# Designing a minibinder for arsenate reductase

The surface of arsenate reductase that the binder covers is built from loops and the helices beside them. It is largely polar, with lysines, arginines and glutamates alongside a cysteine, a histidine and a methionine.

Here is the target: MLDFYWYPKCSTCRKAKQWLDENGVDYRTIDLIQDTPKADLIEKWLNESEQPMTYFFNTHGEKYRELKLKDELPTMSNIQASQVLASDGMLIKRPVLIEGDKMTTGFKEDVFEKNWLNK

Here is the starting binder, a helical protein of 68 residues: QQSEREREEYFRLFREYFAKAPEQFEELEQAFRQGNIPAVEEYADDMSSPEMRAMLEILLEELRRAQQ

Predicted structure:
Amino acid sequence: MLDFYWYPKCSTCRKAKQWLDENGVDYRTIDLIQDTPKADLIEKWLNESEQPMTYFFNTHGEKYRELKLKDELPTMSNIQASQVLASDGMLIKRPVLIEGDKMTTGFKEDVFEKNWLNK
Amino acid sequence: QQSEREREEYFRLFREYFAKAPEQFEELEQAFRQGNIPAVEEYADDMSSPEMRAMLEILLEELRRAQQ
């Protein structure tokens, strides 16, 4: 079952959801703000991913700026980063799509076609 | 023209809004001038000020019309 982590008022998330619906992809939603993933789960995402740590962060966000994460991330462990991401769902790059070992963050149509189209 | 003067005023206000992170203002301005709608939308999604977000949404609508 594909898990779709989103913030409903985010336009990028709404575009991703519309793409899934238009292409007949089944999924369930998890609200990143109301039901922010726990640090243990996010640590698992970080440990299993080949993507850089910044792939998981909302680098355009106010909280990213306020916490000076551009300067702090290079010295963080995955445990430390997971605790930061779990502290505020607005820090998490959205949407997050996960099924089994496959995951993506953000929305690009070509990335979605490659990863999610034939579900 | 009226829309050009309005755009200049909005960017003056955005510069003040991003005063503590001028690199974010520069990125937003560059994305807008390049017509990079997805990049501008990411900034709009993260603006906590409803007034600033409303201004940026007006500019986004201009970009969308220009690219039709």
């Amino acid at each position: 079952m594909l898990d779709f982590y989103w913030y409903p008022k985010c336009s990028t998330c709404r575009k991703a959801k519309q793409w899934l619906d238009e292409n007949g992809v089944d999924y369930r939603t998890i609200d990143l703000i109301q039901d922010t993933p726990k640090a243990d789960l996010i640590e698992k995402w970080l440990n299993e991913s080949e993507q850089p740590m910044t792939y998981f962060f909302n680098t355009h966000g106010e909280k990213y700026r306020e916490l000076k994460l551009k300067d702090e991330l290079p010295t963080m462990s995955n445990i430390q980063a997971s605790q930061v991401l779990a502290s505020d769902g607005m820090l998490i790059k959205r949407p997050v799509l996960i099924e089994g070992d496959k995951m993506t963050t953000g929305f690009k149509e070509d990335v979605f076609e490659k990863n999610w189209l034939n579900k | 023209q009226q829309s050009e003067r309005e755009r200049e005023e909005y960017f003056r206000l955005f510069r003040e809004y991003f005063a503590k992170a001028p690199e974010q203002f520069e990125e937003l301005e560059q994305a807008f001038r390049q017509g990079n709608i997805p990049a501008v939308e990411e900034y709009a999604d993260d603006m906590s000020s409803p007034e600033m977000r409303a201004m940026l949404e007006i500019l986004l609508e201009e970009l969308r019309r220009a690219q039709q």

Every structure and outcome that follows is a computed prediction, plausible but never checked by measurement. Each variant is made from the best design so far, called the template, and is compared with it. Substitutions are always in the binder.

1. True or false: E41K with D46F would cost the binder some of its binding. True, binding is predicted to fall. In helix 3, one negative charge is reversed and another gives way to an aromatic ring. Neither design settles reliably on the target, so contacts cannot explain the loss.

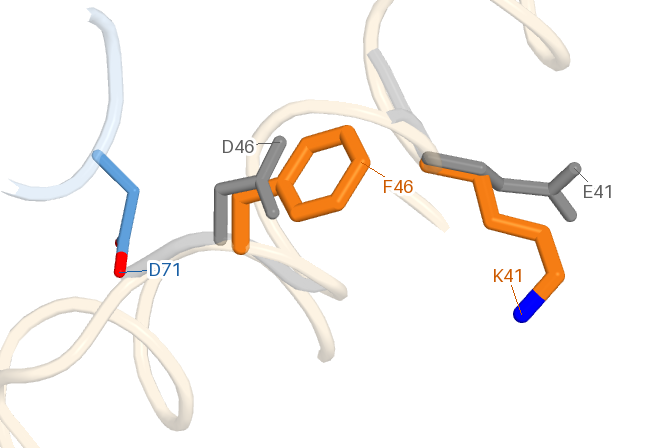
E41K and D46F with target Asp71, the old binder overlaid on the new pose, showing old side chains in gray, new ones in orange and the target in blue. The close-ups each come from a single predicted structure, whose polar contacts are dashed; only those that persist from model to model count as bonds in the text.

2. Do E42S and Y43Q make the association less stable? Yes, the modelled association becomes less stable. Helix 3 trades an acid and an aromatic ring for smaller, neutral polar groups, and where the binder sits remains uncertain.

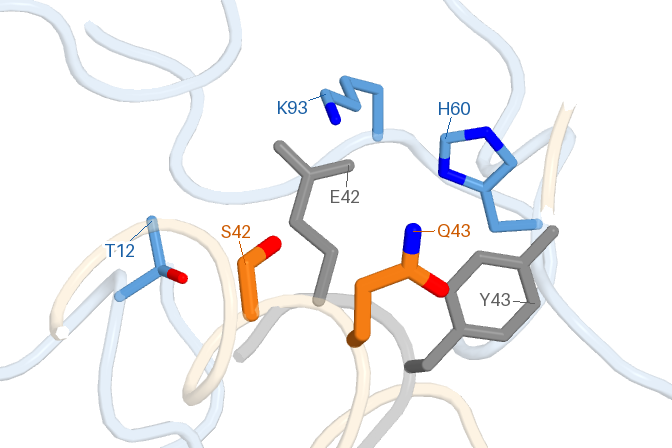
E42S and Y43Q with target Thr12, His60 and Lys93.

3. Is F18W with D46L expected to enhance affinity or reduce it? It is expected to reduce it. Helix 1 gets a larger ring and helix 3 a hydrocarbon in place of an acid, but this added nonpolar surface yields no dependable binding position.

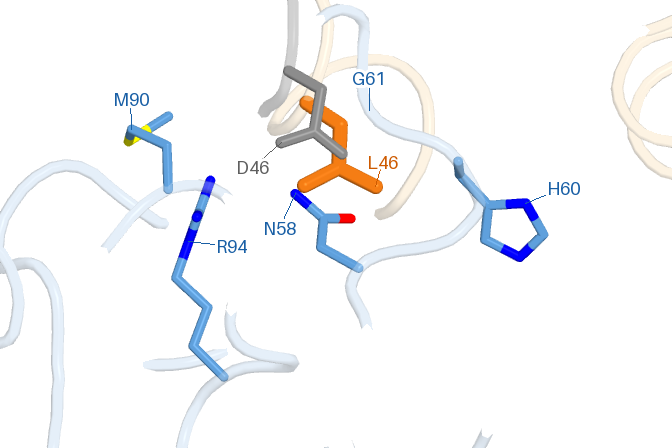
D46L with target Asn58, His60, Met90 and Arg94.

4. If you tried D46L with S48R, what would you anticipate? The prediction is a decline. Removing the helix 3 acid and putting arginine in the following loop makes the binder more positive. That may suit the target's lysines and arginines poorly, though we have no reliable contacts to confirm it.

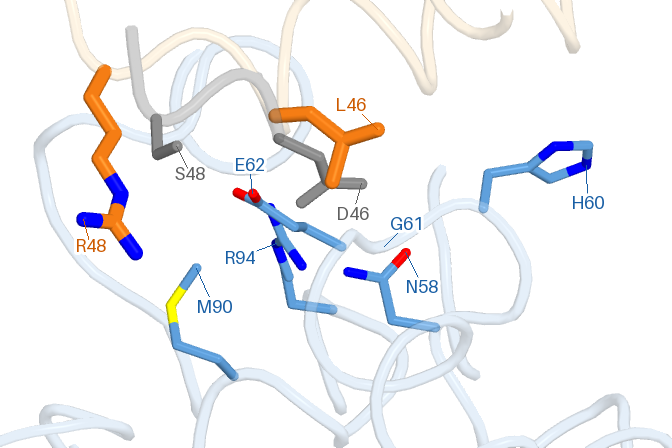
D46L and S48R with target His60, Glu62, Met90 and Arg94.

5. True or false: Y17L with Q24Y strengthens binding. False; predicted binding gets weaker. A tyrosine leaves helix 1 and another appears in helix 2. With both changed at once and the docking unresolved, we cannot blame either alone.

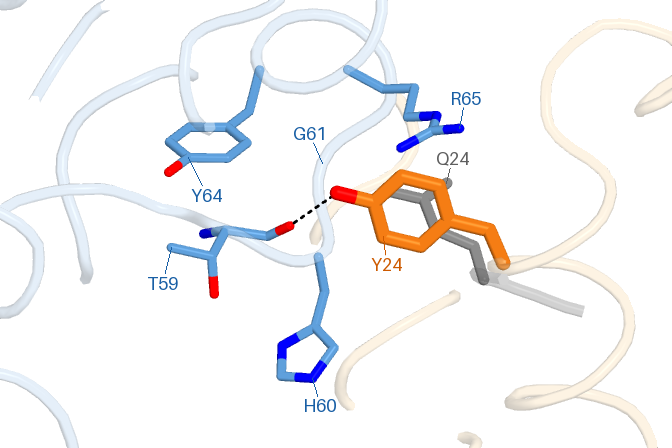
Q24Y with target His60, Gly61, Tyr64 and Arg65.

6. Do D45E and D46F improve binding? No, they make computed binding worse. Of these neighboring aspartates in helix 3, one grows longer and keeps its charge, while the other becomes bulky and nonpolar. The interface is too uncertain to supply a reason.

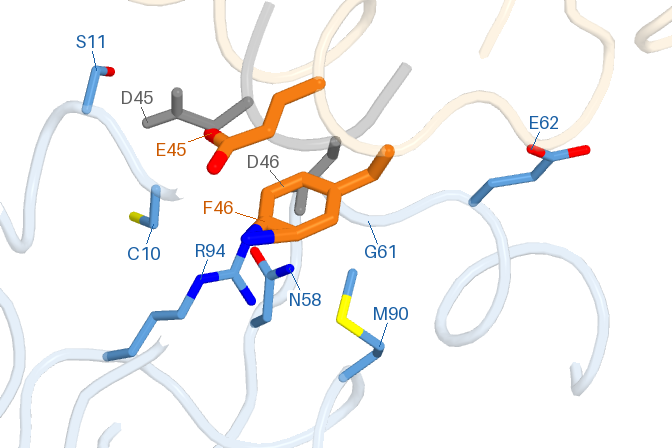
D45E and D46F with target Cys10, Asn58, Met90 and Arg94.

7. True or false: pairing D45E with D46E would cost some binding. False; predicted binding is about the same, and the template stays as it is. The placement is still unresolved, but only position 46 differs from variant 6. In this setting, then, glutamate does better there than phenylalanine, perhaps because it preserves the negative charge.

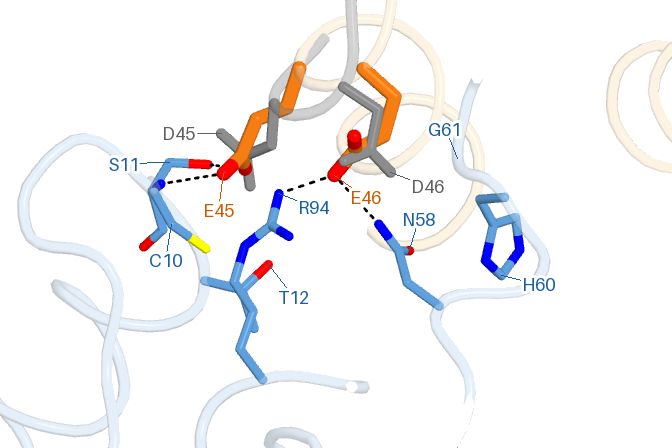
D45E and D46E with target Thr12, Asn58, His60 and Arg94.

8. Do Y17L and D46G destabilize the complex? Yes, it is predicted to be less stable. Helix 1 loses a ring, and helix 3 exchanges an acid for glycine, which tends to loosen helices. No trustworthy contacts tell us which matters.

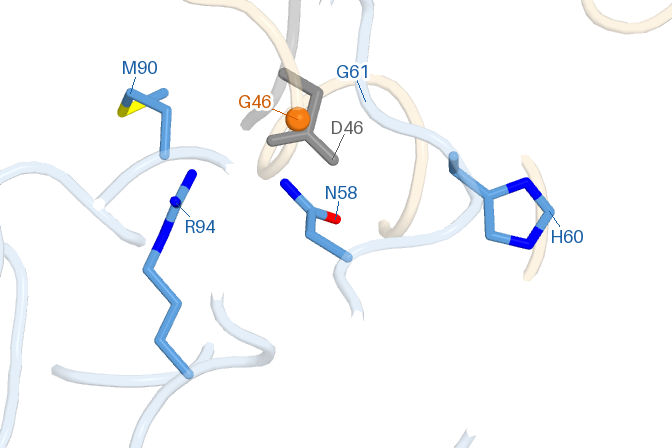
D46G with target Asn58, His60, Met90 and Arg94.

9. Should we expect Y43H with D45N to raise affinity or lower it? We should expect lower affinity. Helix 3 receives a smaller ring and a neutral amide in place of an acid. The binder still has no settled position, so the cause remains open.

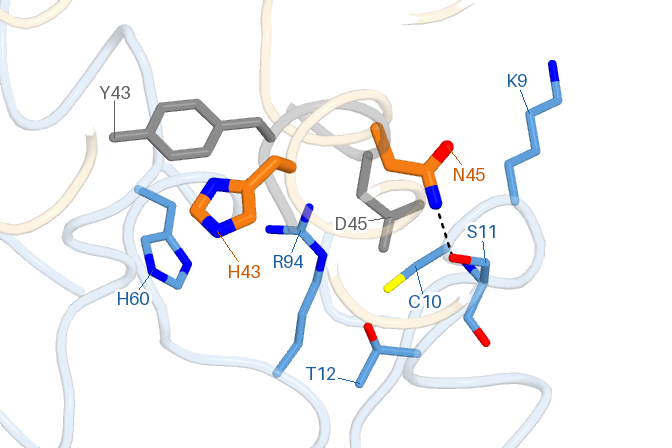
Y43H and D45N with target Cys10, Thr12, His60 and Arg94.

10. Suppose you tried Q24S with R53M: what would happen to binding? An improvement is predicted, and this variant becomes the template. Where the starting design has no clear placement, this one has a defined interface. Ser24 in binder helix 2 hydrogen-bonds to target Arg65, and Met53 in helix 4 rests against target Cys10. Methionine is a plausible nonpolar partner for cysteine, and losing an arginine may ease the approach to a site with positive charges of its own. Either substitution, or both, could be responsible.

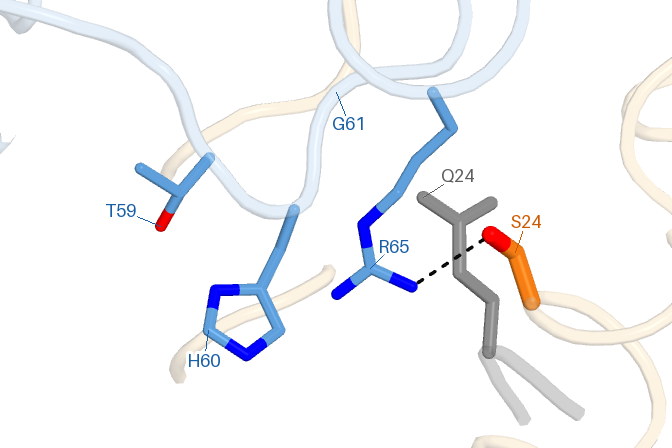
Q24S with target Thr59, His60, Gly61 and Arg65.

11. True or false: E23G with S24Y strengthens binding. True, predicted binding improves greatly, and both substitutions join Met53 in the new template. Binder Tyr24 gives up the serine's hydrogen bond to target Arg65, but bonds to the backbone of target His60 and lies across His60, Gly61, Glu62 and Arg65. In the binder's adjoining loop, Glu23 has no lasting contact, and its replacement glycine only grazes target Arg65. The neighbors shift too: binder Ala21 now meets target Glu62, and binder Pro22 rests on target Arg65 and bonds to it through the backbone. Meanwhile, binder Tyr17 lets go of target Glu62, and binder Tyr43 loses its bond to target Arg65. The ring probably covers surface that serine cannot reach, while glycine may let the loop settle. Recall that Tyr24 also appears in the weaker variant 5, so its value may depend on the residues around it.

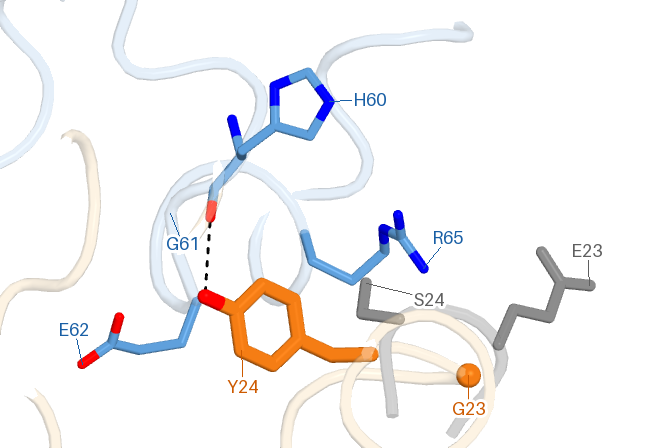
E23G and S24Y with target His60, Gly61, Glu62 and Arg65.

12. Do S48L and E57Q improve binding? No, they make predicted binding far worse. In the template, loop residue Ser48 makes backbone hydrogen bonds to target Tyr7 and Glu62 and sits against Met90, while Glu57 in binder helix 4 bonds to target Ser11. The variant no longer docks reliably. Leucine may be too bulky for this close approach, although the lost charge at position 57 could contribute.

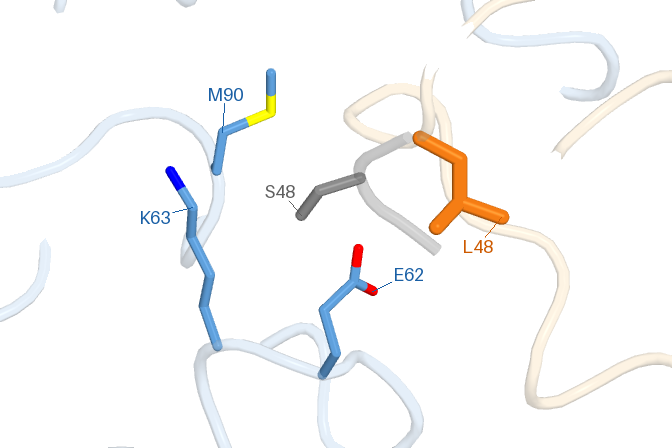
S48L with target Glu62, Lys63 and Met90, the variant overlaid on the earlier design's pose.

13. True or false: E42K with S48L would sacrifice some binding. True, and the predicted loss is large. The template's Glu42, in helix 3, leans on target His60; with that charge reversed and Ser48 replaced, the interface loses definition. Leucine at 48 is common to this variant and the previous one, which makes it a suspect without isolating it.

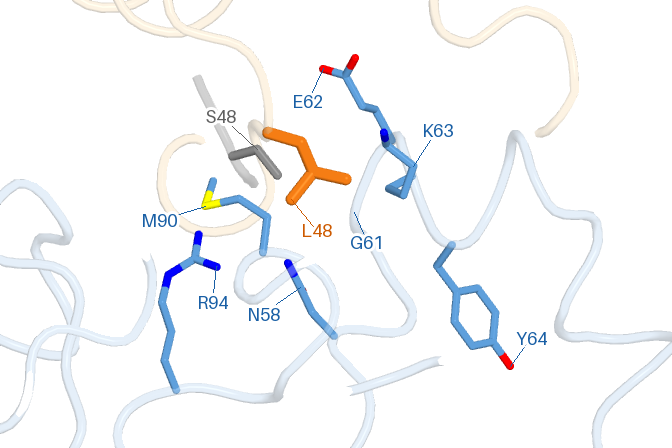
S48L with target Asn58, Glu62, Lys63 and Met90.

14. Do A21D and D46G make the association less stable? Yes, much less stable in the model. The template's Asp46 nestles against target Asn58 and His60, hydrogen-bonds to the backbone of Thr59 and His60, and forms a salt bridge with Lys93. Glycine offers only a backbone bond to the backbone of target Glu62. Binder position 21 exchanges packing against target Glu62 and Arg65 for a salt bridge with Arg65, while its loop neighbors Lys20 and Pro22 lose their contacts. Binder Tyr17 regains target Glu62 and binder Glu41 pairs with target Lys15, but these gains apparently cannot compensate.

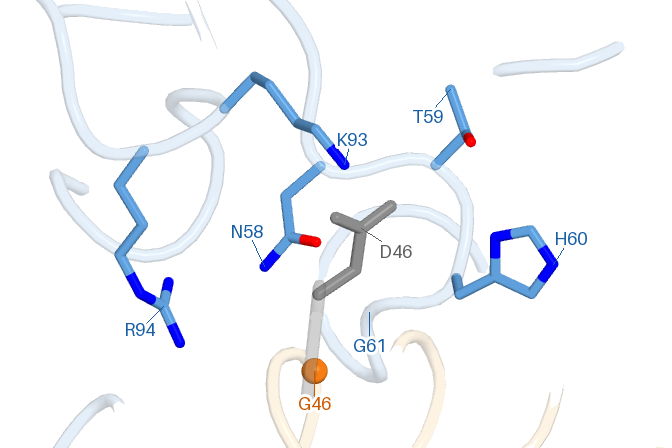
D46G with target Asn58, Thr59, His60 and Lys93.

15. Is K20S with D46G expected to enhance or reduce affinity? It is expected to reduce it sharply. The substitutions remove the binder's loop lysine, which rests on target Glu66, and the aspartate that pairs with target Lys93. No dependable placement remains. Losing Asp46's polar network is a likely cause, though the shorter side chain at 20 may share the blame.

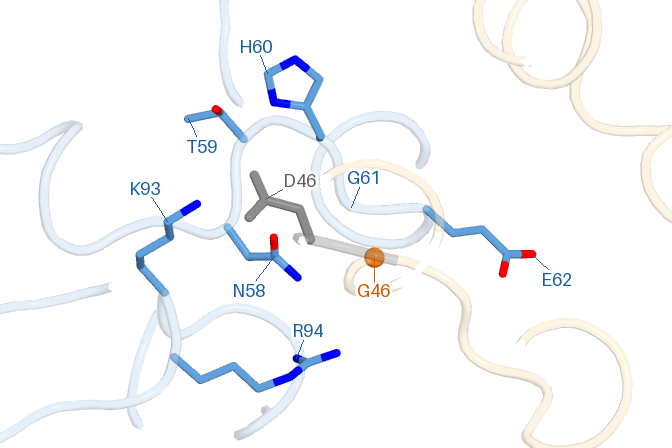
D46G with target Asn58, His60, Glu62 and Lys93.

16. What would you anticipate from A39E with D46G? A decline in predicted binding, though a milder one than in the previous two variants. In helix 3, Ala39 has no persistent contact, whereas Glu39 touches and hydrogen-bonds to target His60. Binder Gly46 loses the aspartate's network but makes backbone bonds to target Asn58 and Arg94, and binder Glu42 takes up the salt bridge with target Lys93. In the binder's loops, Ser48 gains a bond to target Glu62, while binder Pro22 and Ser49 lose backbone bonds. Other acids seem to take over part of Asp46's job, which may soften the loss.

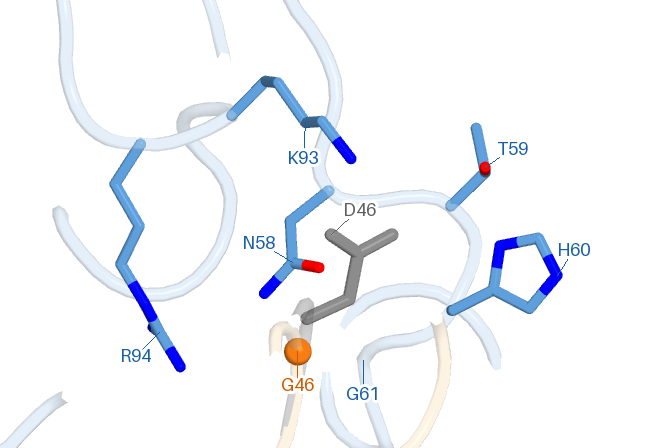
D46G with target Asn58, His60, Lys93 and Arg94.

17. True or false: F18A with Y43Q tightens binding. False; modelled binding gets far weaker. In the template, Phe18 of helix 1 lies against target Glu62, and Tyr43 of helix 3 against target His60. Without these rings the binder has no clear position. They may support its own helical packing as well as the interface.

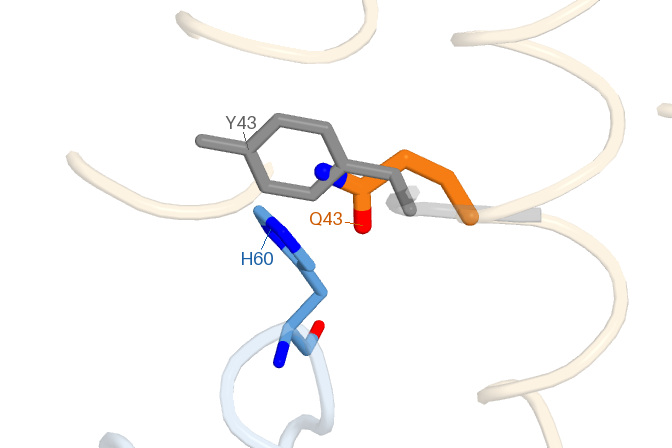
Y43Q with target His60.

18. Do D45N and E57D improve binding? No, predicted binding is far worse. Yet binder Asn45, like the aspartate before it, touches and hydrogen-bonds to target Thr12 and makes a backbone bond to Arg94. Binder Asp57 still reaches target Ser11. Only the backbone bond from binder Ser48 to target Tyr7 disappears, so the contacts hardly explain so large a drop. The charge at 45 or the reach at 57 may matter.

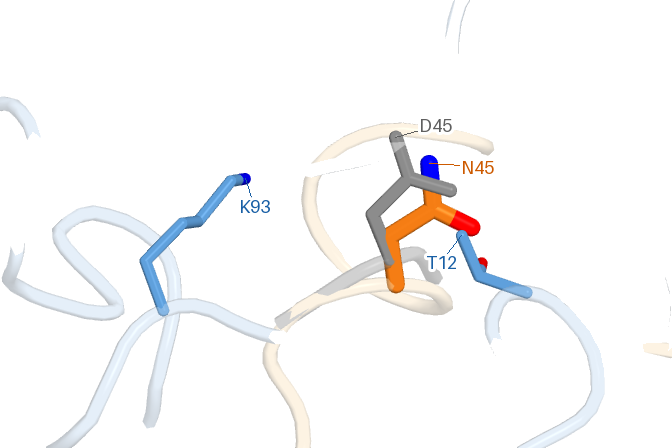
D45N with target Thr12 and Lys93.

The best design overall is variant 11. It carries E23G, Q24Y and R53M relative to the start and is predicted to bind far better, with a well-defined interface.

Here is its sequence: QQSEREREEYFRLFREYFAKAPGYFEELEQAFRQGNIPAVEEYADDMSSPEMMAMLEILLEELRRAQQ

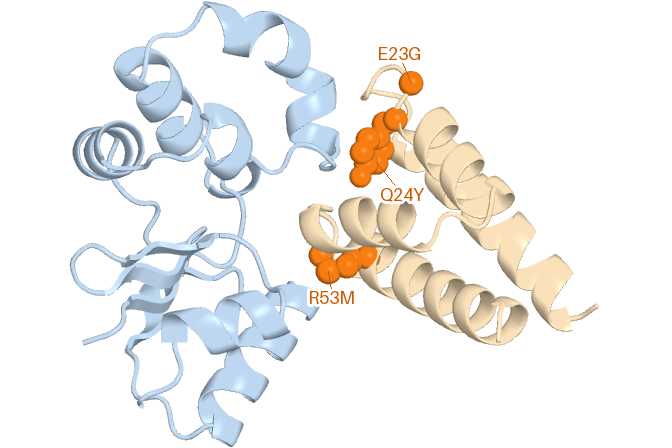
The whole final complex, with the target in pale blue, the binder in pale orange and the side chains that differ from the start as orange spheres.

So what does this target want from a binder? The predictions favor tyrosine at binder position 24, preceded by glycine, covering the target's His60 to Glu62 and Arg65. Binder Ala21 and Pro22 fit closely around that arginine, and binder Glu27 supplies its opposite charge. In helix 4, they favor methionine at 53 against target Cys10 and Ser11, with glutamate kept at 57. Between these regions, they favor aspartate at 46 for the target's Asn58 to His60 loop and Lys93, aspartate at 45 for target Thr12, a small serine at 48 whose backbone can approach the target, and aromatic rings at 18 and 43.

The predictions argue against removing those acids, enlarging position 48 or stripping away the rings, and even conservative changes can be costly. Because the substitutions come in pairs, these preferences are best supported as a combination.